Target, the prophage CP4-57 regulatory protein AlpA from Legionella: MSELPILLYPKHVQKVLGVGPTKFYELAKLPDFPKPRNPLGKRPMYLRKEIEDWAINLDVNFNQGKNEVVHGEQ

Starting antibody Fv: VH: EVQLEESGPELVKPGASVKISCKASGYTFTSSKMNWLRQKPGQGLEWIGWVSADSTAYNEKFKDKATLTADTSSSIVYMHLSSLTSDDNAVYFCTRYIPRLRKTYWGEGTLLTVSS VL: DILMTQTPLSLPVSLGDQASISCRSSQSLVLALGLTYLEWYLQKPGQSPTLLIYKASNRASGVPDRFSGSGSGTDFTLKISRVEAEDLGVYYCFQTAQEPKTFGAGTKLEVK

Co-folded model of the target and the binder:
Amino acid sequence: MSELPILLYPKHVQKVLGVGPTKFYELAKLPDFPKPRNPLGKRPMYLRKEIEDWAINLDVNFNQGKNEVVHGEQ
Amino acid sequence: EVQLEESGPELVKPGASVKISCKASGYTFTSSKMNWLRQKPGQGLEWIGWVSADSTAYNEKFKDKATLTADTSSSIVYMHLSSLTSDDNAVYFCTRYIPRLRKTYWGEGTLLTVSS
Amino acid sequence: DILMTQTPLSLPVSLGDQASISCRSSQSLVLALGLTYLEWYLQKPGQSPTLLIYKASNRASGVPDRFSGSGSGTDFTLKISRVEAEDLGVYYCFQTAQEPKTFGAGTKLEVK
């Protein structure tokens, strides 16, 4: 378990999800991907809980049996 | 227990407006989308739009009929329907998908009857 | 707008039969990472619809394993391996890949 902040910049989200920038921006376009906020007015941030909830519900069957790596990626 | 509580049935005259509410309970309201749909008597389902804490989207068919708003502090969303006619007779549903629970919750529906 | 076409519109069955319902979209429902934005709902008489399947093939919470969804792209199928009385009602497919979100016309599953 990591001590991630409650609000995540895109780089932190990429690290949490184990994806690079290109794949992250593809995910960010999905209809059900969490929406960012601008609480500090400059850069978008994501609520960690929403990212975790989204990742838990990924289709485990897309890409032929790939498992979601939401739990226990330590 | 997650619930969506819609306001009760409405009986109104042609030309009137109505505001239907949907209160979310049992799960913290987030920036996730609350969808509105309608089902005319004996017919299928139509998507009206969705509302979140900071944005909305509308089916173009309903853009001049419906206005969606949210009160995040109370976890209530609203749908305002204007210039009502008998064509607006339907049951109106609010729905919300909760990812952690892998379930979509539906209100029980608000019956709107526009009497001539 | 994405047109969703369901067949058949009415499906009479005997209890215990297998049932199969088809849904076809006018455009692909596949987005990034191969994710498919197709859902199946059941509306029992006098009730609100309930989610059965999301992302084409995943059962929603509490849905029995006799329900299975398959398909990708534009052609989708919902199968019920052994129909029970509680399965009767109208089944809808629903796409969320593109706004406006659109439903199929529904398939009424009823006892013959």

The antibody sits on a patch of helices and loops. Its light chain covers the target's nonpolar L27, L30, P31 and L58, while light Y37 and K55 make polar contacts with target D32. The heavy chain faces more charged ground around target K35, E50 and D53. Numbering runs sequentially along each chain, and antibody residues are labelled heavy or light.

All structures here are computer predictions, and every effect is calculated from the modelled interface, not measured. Each candidate is made from and compared with the parent, the best design so far.

## Candidate 1: heavy Y27F / light L33Y

The swaps heavy Y27F / light L33Y are predicted to be neutral together. Heavy Y27 only grazes target D53, and phenylalanine makes no lasting contact. Light L33 lies against target K23, L27 and F62; tyrosine keeps L27 and trades the others for V69, while light A32 loses target E26. The larger ring seems to redistribute packing without improving it, and the parent stays.

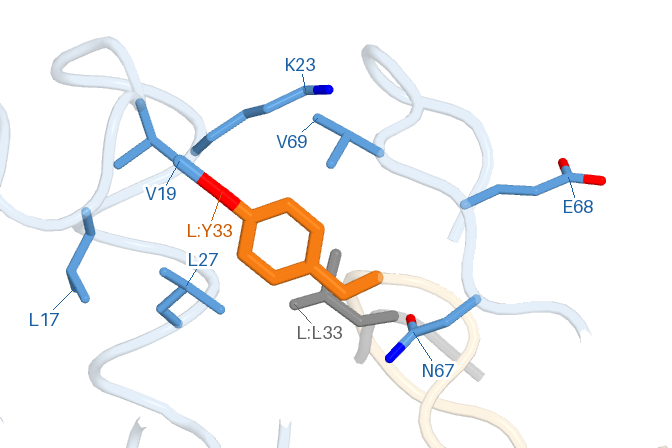
Light L33Y near target K23, L27 and V69, with the old side chain gray, the new one orange and target residues blue. Throughout, dashed lines are the polar contacts of just the one model drawn; the text goes by what most predictions agree on, which may be fewer bonds.

## Candidate 2: heavy F29T

Heavy F29T leaves predicted binding about the same. Neither the large aromatic side chain nor the small polar one makes steady contact with the target in this pose, which probably explains the indifference. The swap is not kept.

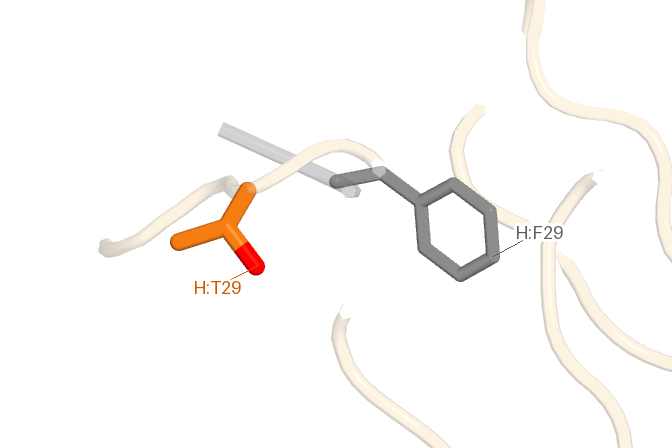
Heavy F29T, with no target residue close enough to be drawn.

## Candidate 3: heavy T30E

The calculation neither favors nor disfavors heavy T30E. Threonine brushes target E50, and glutamate brushes both E50 and R37, placing its negative charge near an acid and a base whose effects may offset each other. The pose shifts, and heavy K33 loses its hydrogen bond to the backbone of target P31. The parent is unchanged.

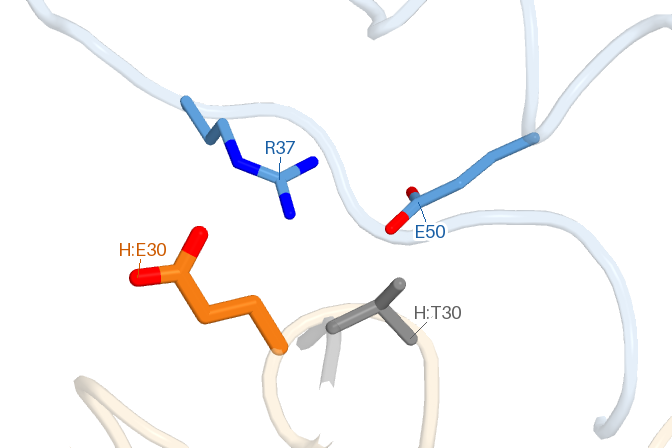
Heavy T30E beside target R37 and E50.

## Candidate 4: heavy Y27W

Heavy Y27W comes out level in the prediction. Like phenylalanine before it, tryptophan gives up the faint contact with target D53 and finds no replacement. Extra aromatic surface apparently offers little where it does not settle against the target, and tyrosine stays.

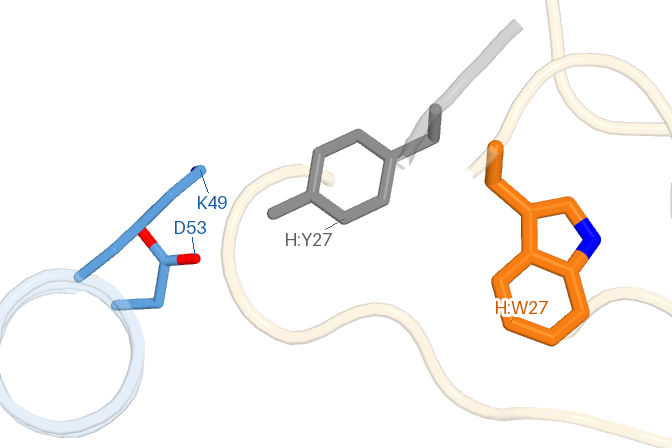
Heavy Y27W with target K49 and D53.

## Candidate 5: heavy W50L / light Y37N

With heavy W50L / light Y37N, predicted binding is much weaker. The model cannot place this antibody confidently, so there are no new contacts to read. In the parent, heavy W50 only skims target K35, whereas light Y37 rests on target L30, P31 and D32 and hydrogen-bonds to D32. Asparagine is probably too short to do both jobs, although losing the tryptophan may also matter. Both swaps are dropped.

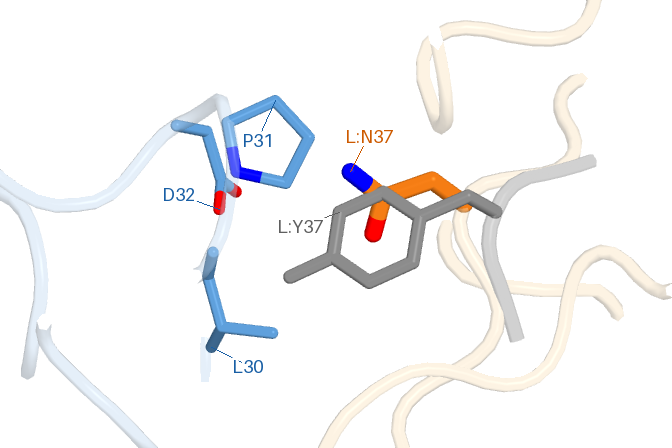
Light Y37N with target L30, P31 and D32.

## Candidate 6: heavy K33D

Heavy K33D is predicted to be beneficial. The lysine hydrogen-bonds to the backbone of target P31 but holds its positive charge close to target K35. Aspartate gives up that bond and forms a salt bridge with K35. Turning repulsion into attraction is the likely source of the gain.

The pose also shifts. The heavy T30 backbone bonds to target R37, and heavy D54 lies against R37 and bonds to the backbone of target N38, while light A32 leaves target E26. This candidate becomes the parent.

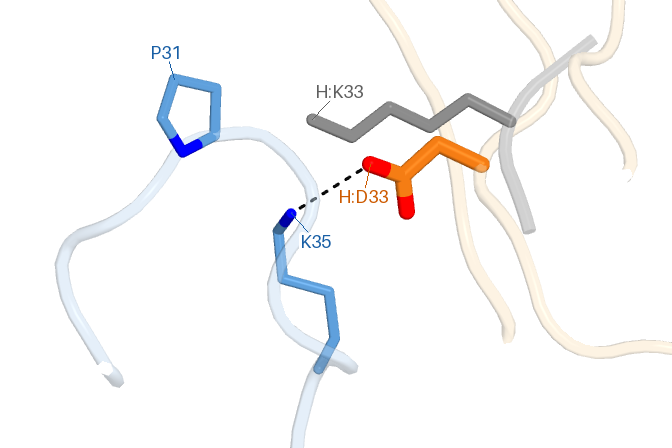
Heavy K33D with target P31 and K35.

## Candidate 7: heavy S31G

Predicted binding hardly moves with heavy S31G. In the new parent, serine is only in marginal contact with target E50, and glycine bonds to it through the backbone. Removing a side chain can let the main chain come closer, but the new bond brings no net gain here, and the swap is set aside.

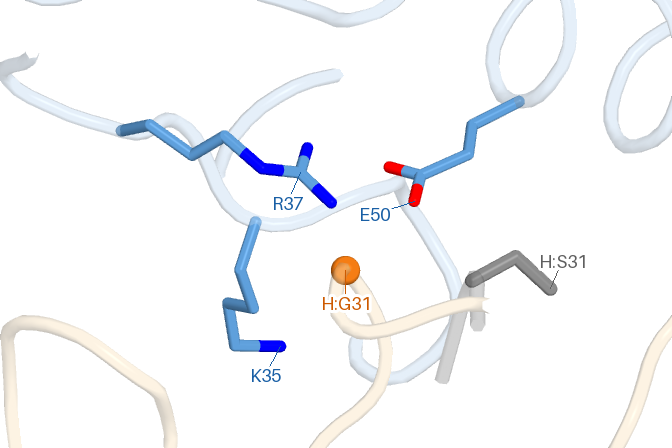
Heavy S31G near target K35, R37 and E50.

## Candidate 8: heavy F29Y / Y58I

Heavy F29Y / Y58I is neutral in the calculation. Heavy position 29 moves from a glancing contact with target E50 to packing against K49, and heavy position 58 has no steady contact either way. Heavy Y97 gains a hydrogen bond to target N57 as the heavy P99 backbone loses one. Light A32 regains target E26, but heavy D54 stops packing on target R37. These exchanges appear to balance, so the parent stands.

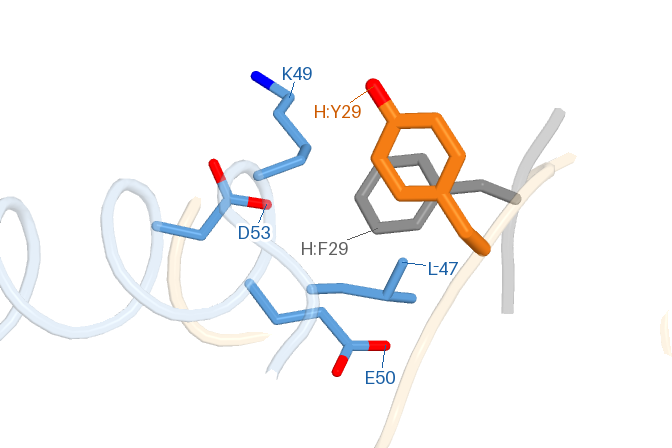
Heavy F29Y among target L47, K49, E50 and D53.

## Candidate 9: heavy F29Q / light L33S

Heavy F29Q / light L33S comes out behind in the prediction. Glutamine loses the slight contact with target E50. Serine touches target L30 in place of L27 and F62, which light L33 covered. The pose shifts, and the heavy T30 backbone loses its bond to target R37. A small polar residue is a plausible misfit for this oily patch, though the swaps are not tested separately. Neither is kept.

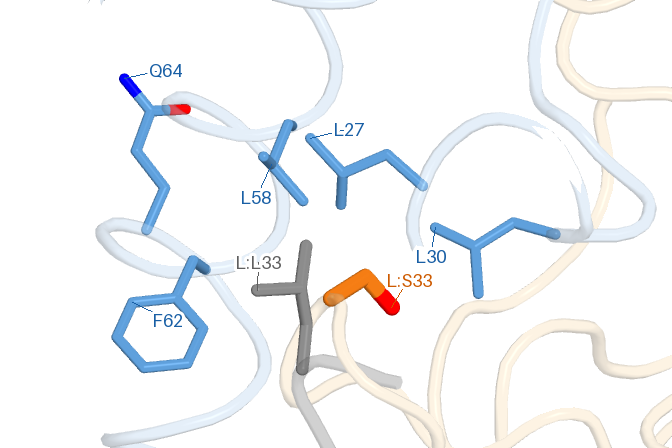
Light L33S near target L27, L30, L58 and F62.

## Candidate 10: light L33F / Y37R

The calculation strongly disfavors light L33F / Y37R, and no reliable pose emerges. The parent's leucine covers target L27 and F62, and its tyrosine spans target L30, P31 and D32. Because an aromatic ring was tolerated at light position 33 in candidate 1, suspicion falls more on Y37R. Arginine could in principle pair with D32, but it may be a poor substitute for a ring against L30 and P31. The parent is retained.

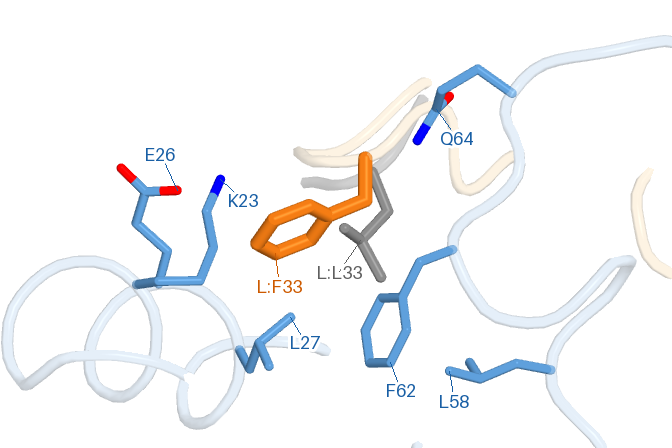
Light L33F laid onto the parent's pose, near target L27, L58 and F62.

## Candidate 11: heavy S32Y / A53F

Predicted binding is stronger with heavy S32Y / A53F. Alanine scarcely reaches target R37, whereas phenylalanine packs against it. Aromatic rings suit arginine's flat, charged end and its hydrocarbon stem, making this the more visible explanation, although the swaps are not isolated. Heavy position 32 has no steady contact before or after.

Elsewhere, heavy R102 meets target N57 and light A32 returns to target E26, while heavy D54 no longer packs on R37 and the heavy P99 backbone loses its bond to N57. Both swaps enter the parent.

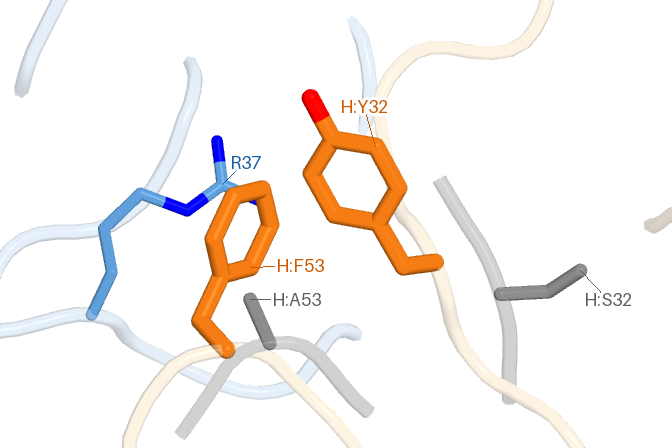
Heavy A53F and S32Y with target R37.

## Candidate 12: light G34S / Y37E

Light G34S / Y37E is predicted to be severely deleterious, with no trustworthy pose. Glutamate removes the ring that covers target L30 and P31 and would bring a negative charge toward target D32. Light G34 has no steady target contact, but glycine permits backbone shapes that other residues resist, so serine may disturb the loop. Either swap could contribute, and both are discarded.

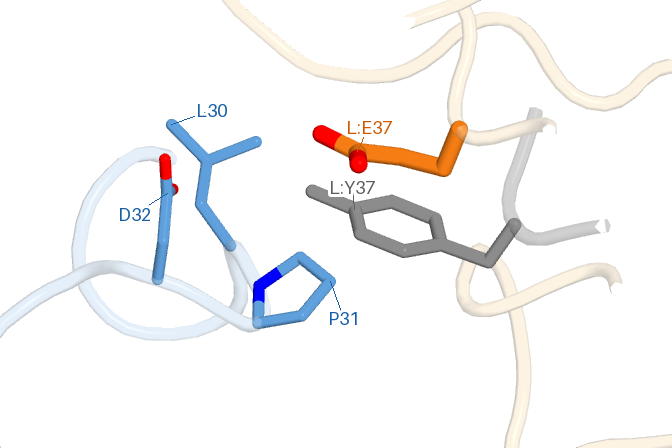
Light Y37E with target L30, P31 and D32.

## Candidate 13: light G34V / K55Y

Light G34V / K55Y falls far behind in the prediction. Tyrosine replaces the lysine's salt bridge to target D32 with a hydrogen bond and packs against target N61. Valine, like glycine, stays off the target. Heavy T30 loses its packing on target L47 and E50, though contacts appear between heavy S31 and target E50, heavy D33 and target K35, and light L33 and target W54.

This mixed picture does not readily explain so large a drop. The lost charge pair and strain from replacing glycine are both possible causes. The parent stays.

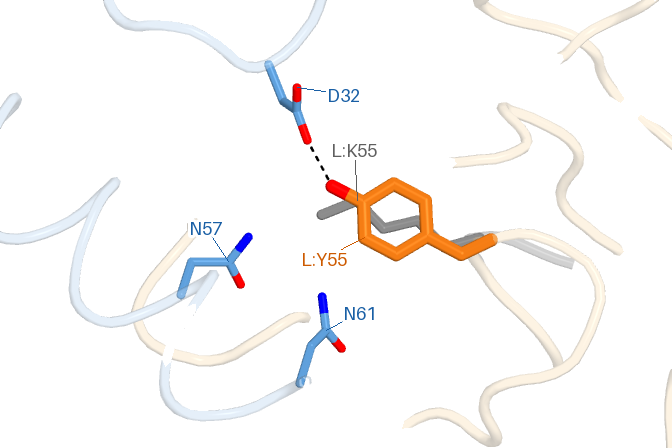
Light K55Y near target D32, N57 and N61.

## Candidate 14: heavy F29T / S31G

The calculation favors heavy F29T / S31G. Threonine packs against target L47 and E50, where phenylalanine had no steady contact. Serine only brushed target R37 and E50, but the glycine backbone bonds to E50 and to the backbone of target K35. Heavy T30 trades its packing and earlier hydrogen bond for a backbone bond to E50, heavy Y32 settles on target P34, and heavy Y27 bonds to target D53.

The smaller residues seem to let CDR-H1 lie closer to the target. Each was neutral alone on an earlier parent, so the gain may depend on their pairing, on the swaps adopted since, or on both. The pair is carried forward.

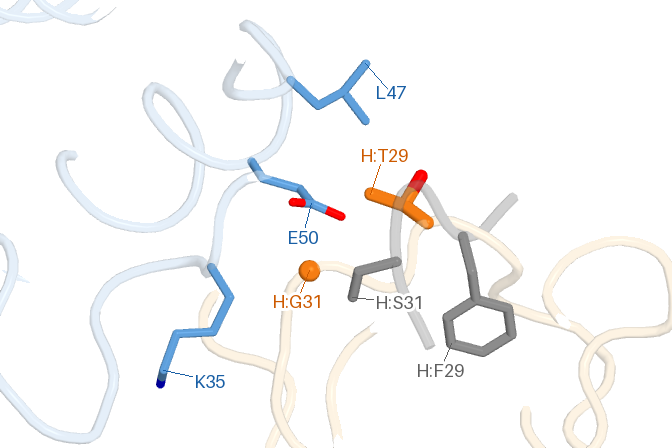
Heavy S31G and F29T near target K35, L47 and E50, with the old binder laid onto the new pose.

## Candidate 15: heavy I98L / L101D

Heavy I98L / L101D comes out ahead in the prediction. Neither CDR-H3 position makes steady contact with the target, before or after. Light L33 gains packing on target L58, while heavy Y27 and Y97 lose their hydrogen bonds to target D53 and N57, and heavy D33 loses packing on target K35. The contacts do not explain the gain, which may be an indirect effect on loop shape. This candidate becomes the parent.

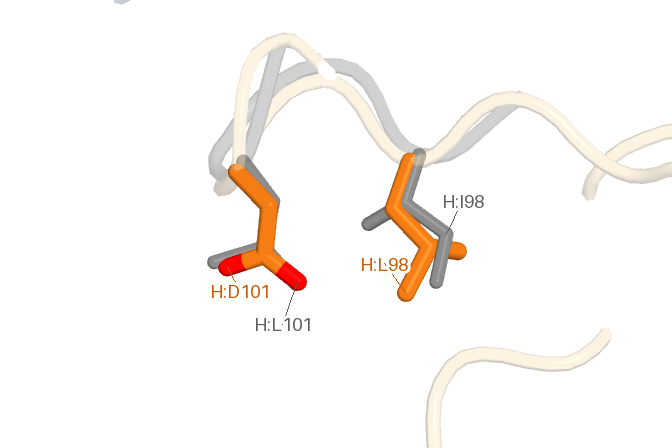
Heavy I98L and L101D, with no target residue near enough to be drawn.

## Candidate 16: heavy T30E / S52V

Heavy T30E / S52V makes no clear difference to predicted binding. Glutamate keeps threonine's backbone bond to target E50, and valine lies against target K35 as serine did. Light A32 picks up target E26 while light L33 lets go of target L58. The swapped positions appear to do the same jobs as before, and the parent remains.

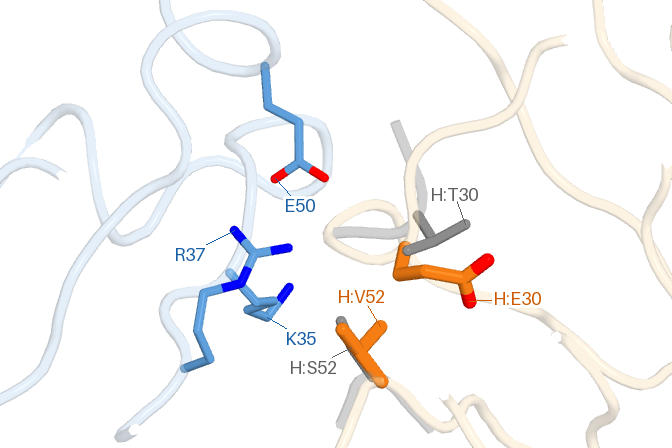
Heavy T30E and S52V near target K35, R37 and E50.

## Candidate 17: heavy T30E

On this parent, heavy T30E alone is predicted to be neutral. The bond to target E50 persists, probably because it comes from the backbone and needs no particular side chain. Heavy Y97 regains its bond to target N57, while light L33 and L35 lose their packing on target L58. The swap is not adopted.

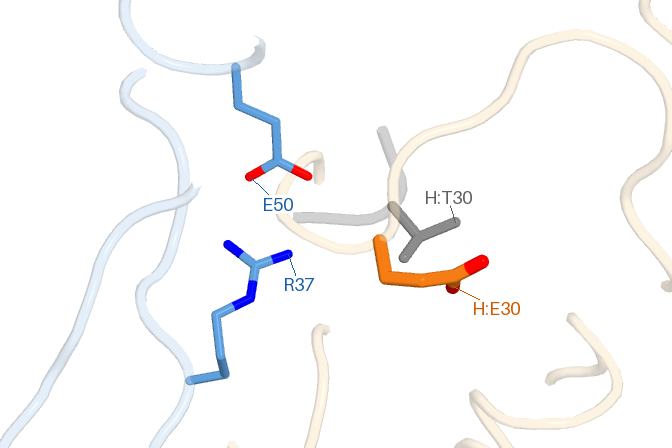
Heavy T30E next to target R37 and E50.

## The resulting design

The best design overall is candidate 15: VH: EVQLEESGPELVKPGASVKISCKASGYTTTGYDMNWLRQKPGQGLEWIGWVSFDSTAYNEKFKDKATLTADTSSSIVYMHLSSLTSDDNAVYFCTRYLPRDRKTYWGEGTLLTVSS VL: DILMTQTPLSLPVSLGDQASISCRSSQSLVLALGLTYLEWYLQKPGQSPTLLIYKASNRASGVPDRFSGSGSGTDFTLKISRVEAEDLGVYYCFQTAQEPKTFGAGTKLEVK

It carries heavy F29T / S31G / S32Y / K33D / A53F / I98L / L101D and the original light chain. Its predicted binding is much stronger than that of the starting antibody, and its modelled interface is moderately confident.

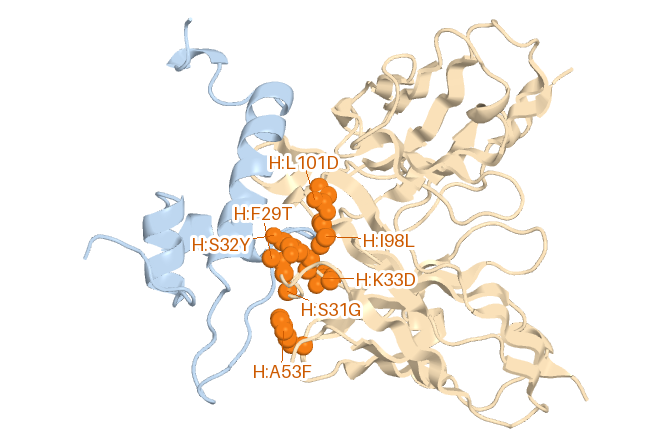
The whole final complex, with the target pale blue, the binder pale orange and side chains that differ from the start as orange spheres.

## What this target wants

Around target K35 and R37, the predictions favor an acid at heavy position 33 to pair with K35, the only gain isolated to one swap, and an aromatic ring at heavy 53 against P36 and R37. They favor a close-lying CDR-H1, with heavy T29 and G31 small, backbone bonds reaching target K35 and E50, and heavy Y32 over target P34. Heavy P99 and R100 cover the helix around target D53. Heavy L98 and D101 are favored together for unclear reasons, while the swaps tried at heavy 27 and 30 offer nothing.

On the light chain, the predictions favor keeping nonpolar side chains at 31, 33 and 35 over target L27, L30, P31 and L58, with light Y37 and K55 holding target D32. They argue against a positive charge at heavy 33 and, less directly, a small polar residue at light 33. Every candidate that replaces light G34, Y37 or K55 fares much worse in the calculation. Those swaps all come in pairs, so individual blame is uncertain, but these are the residues to leave in place.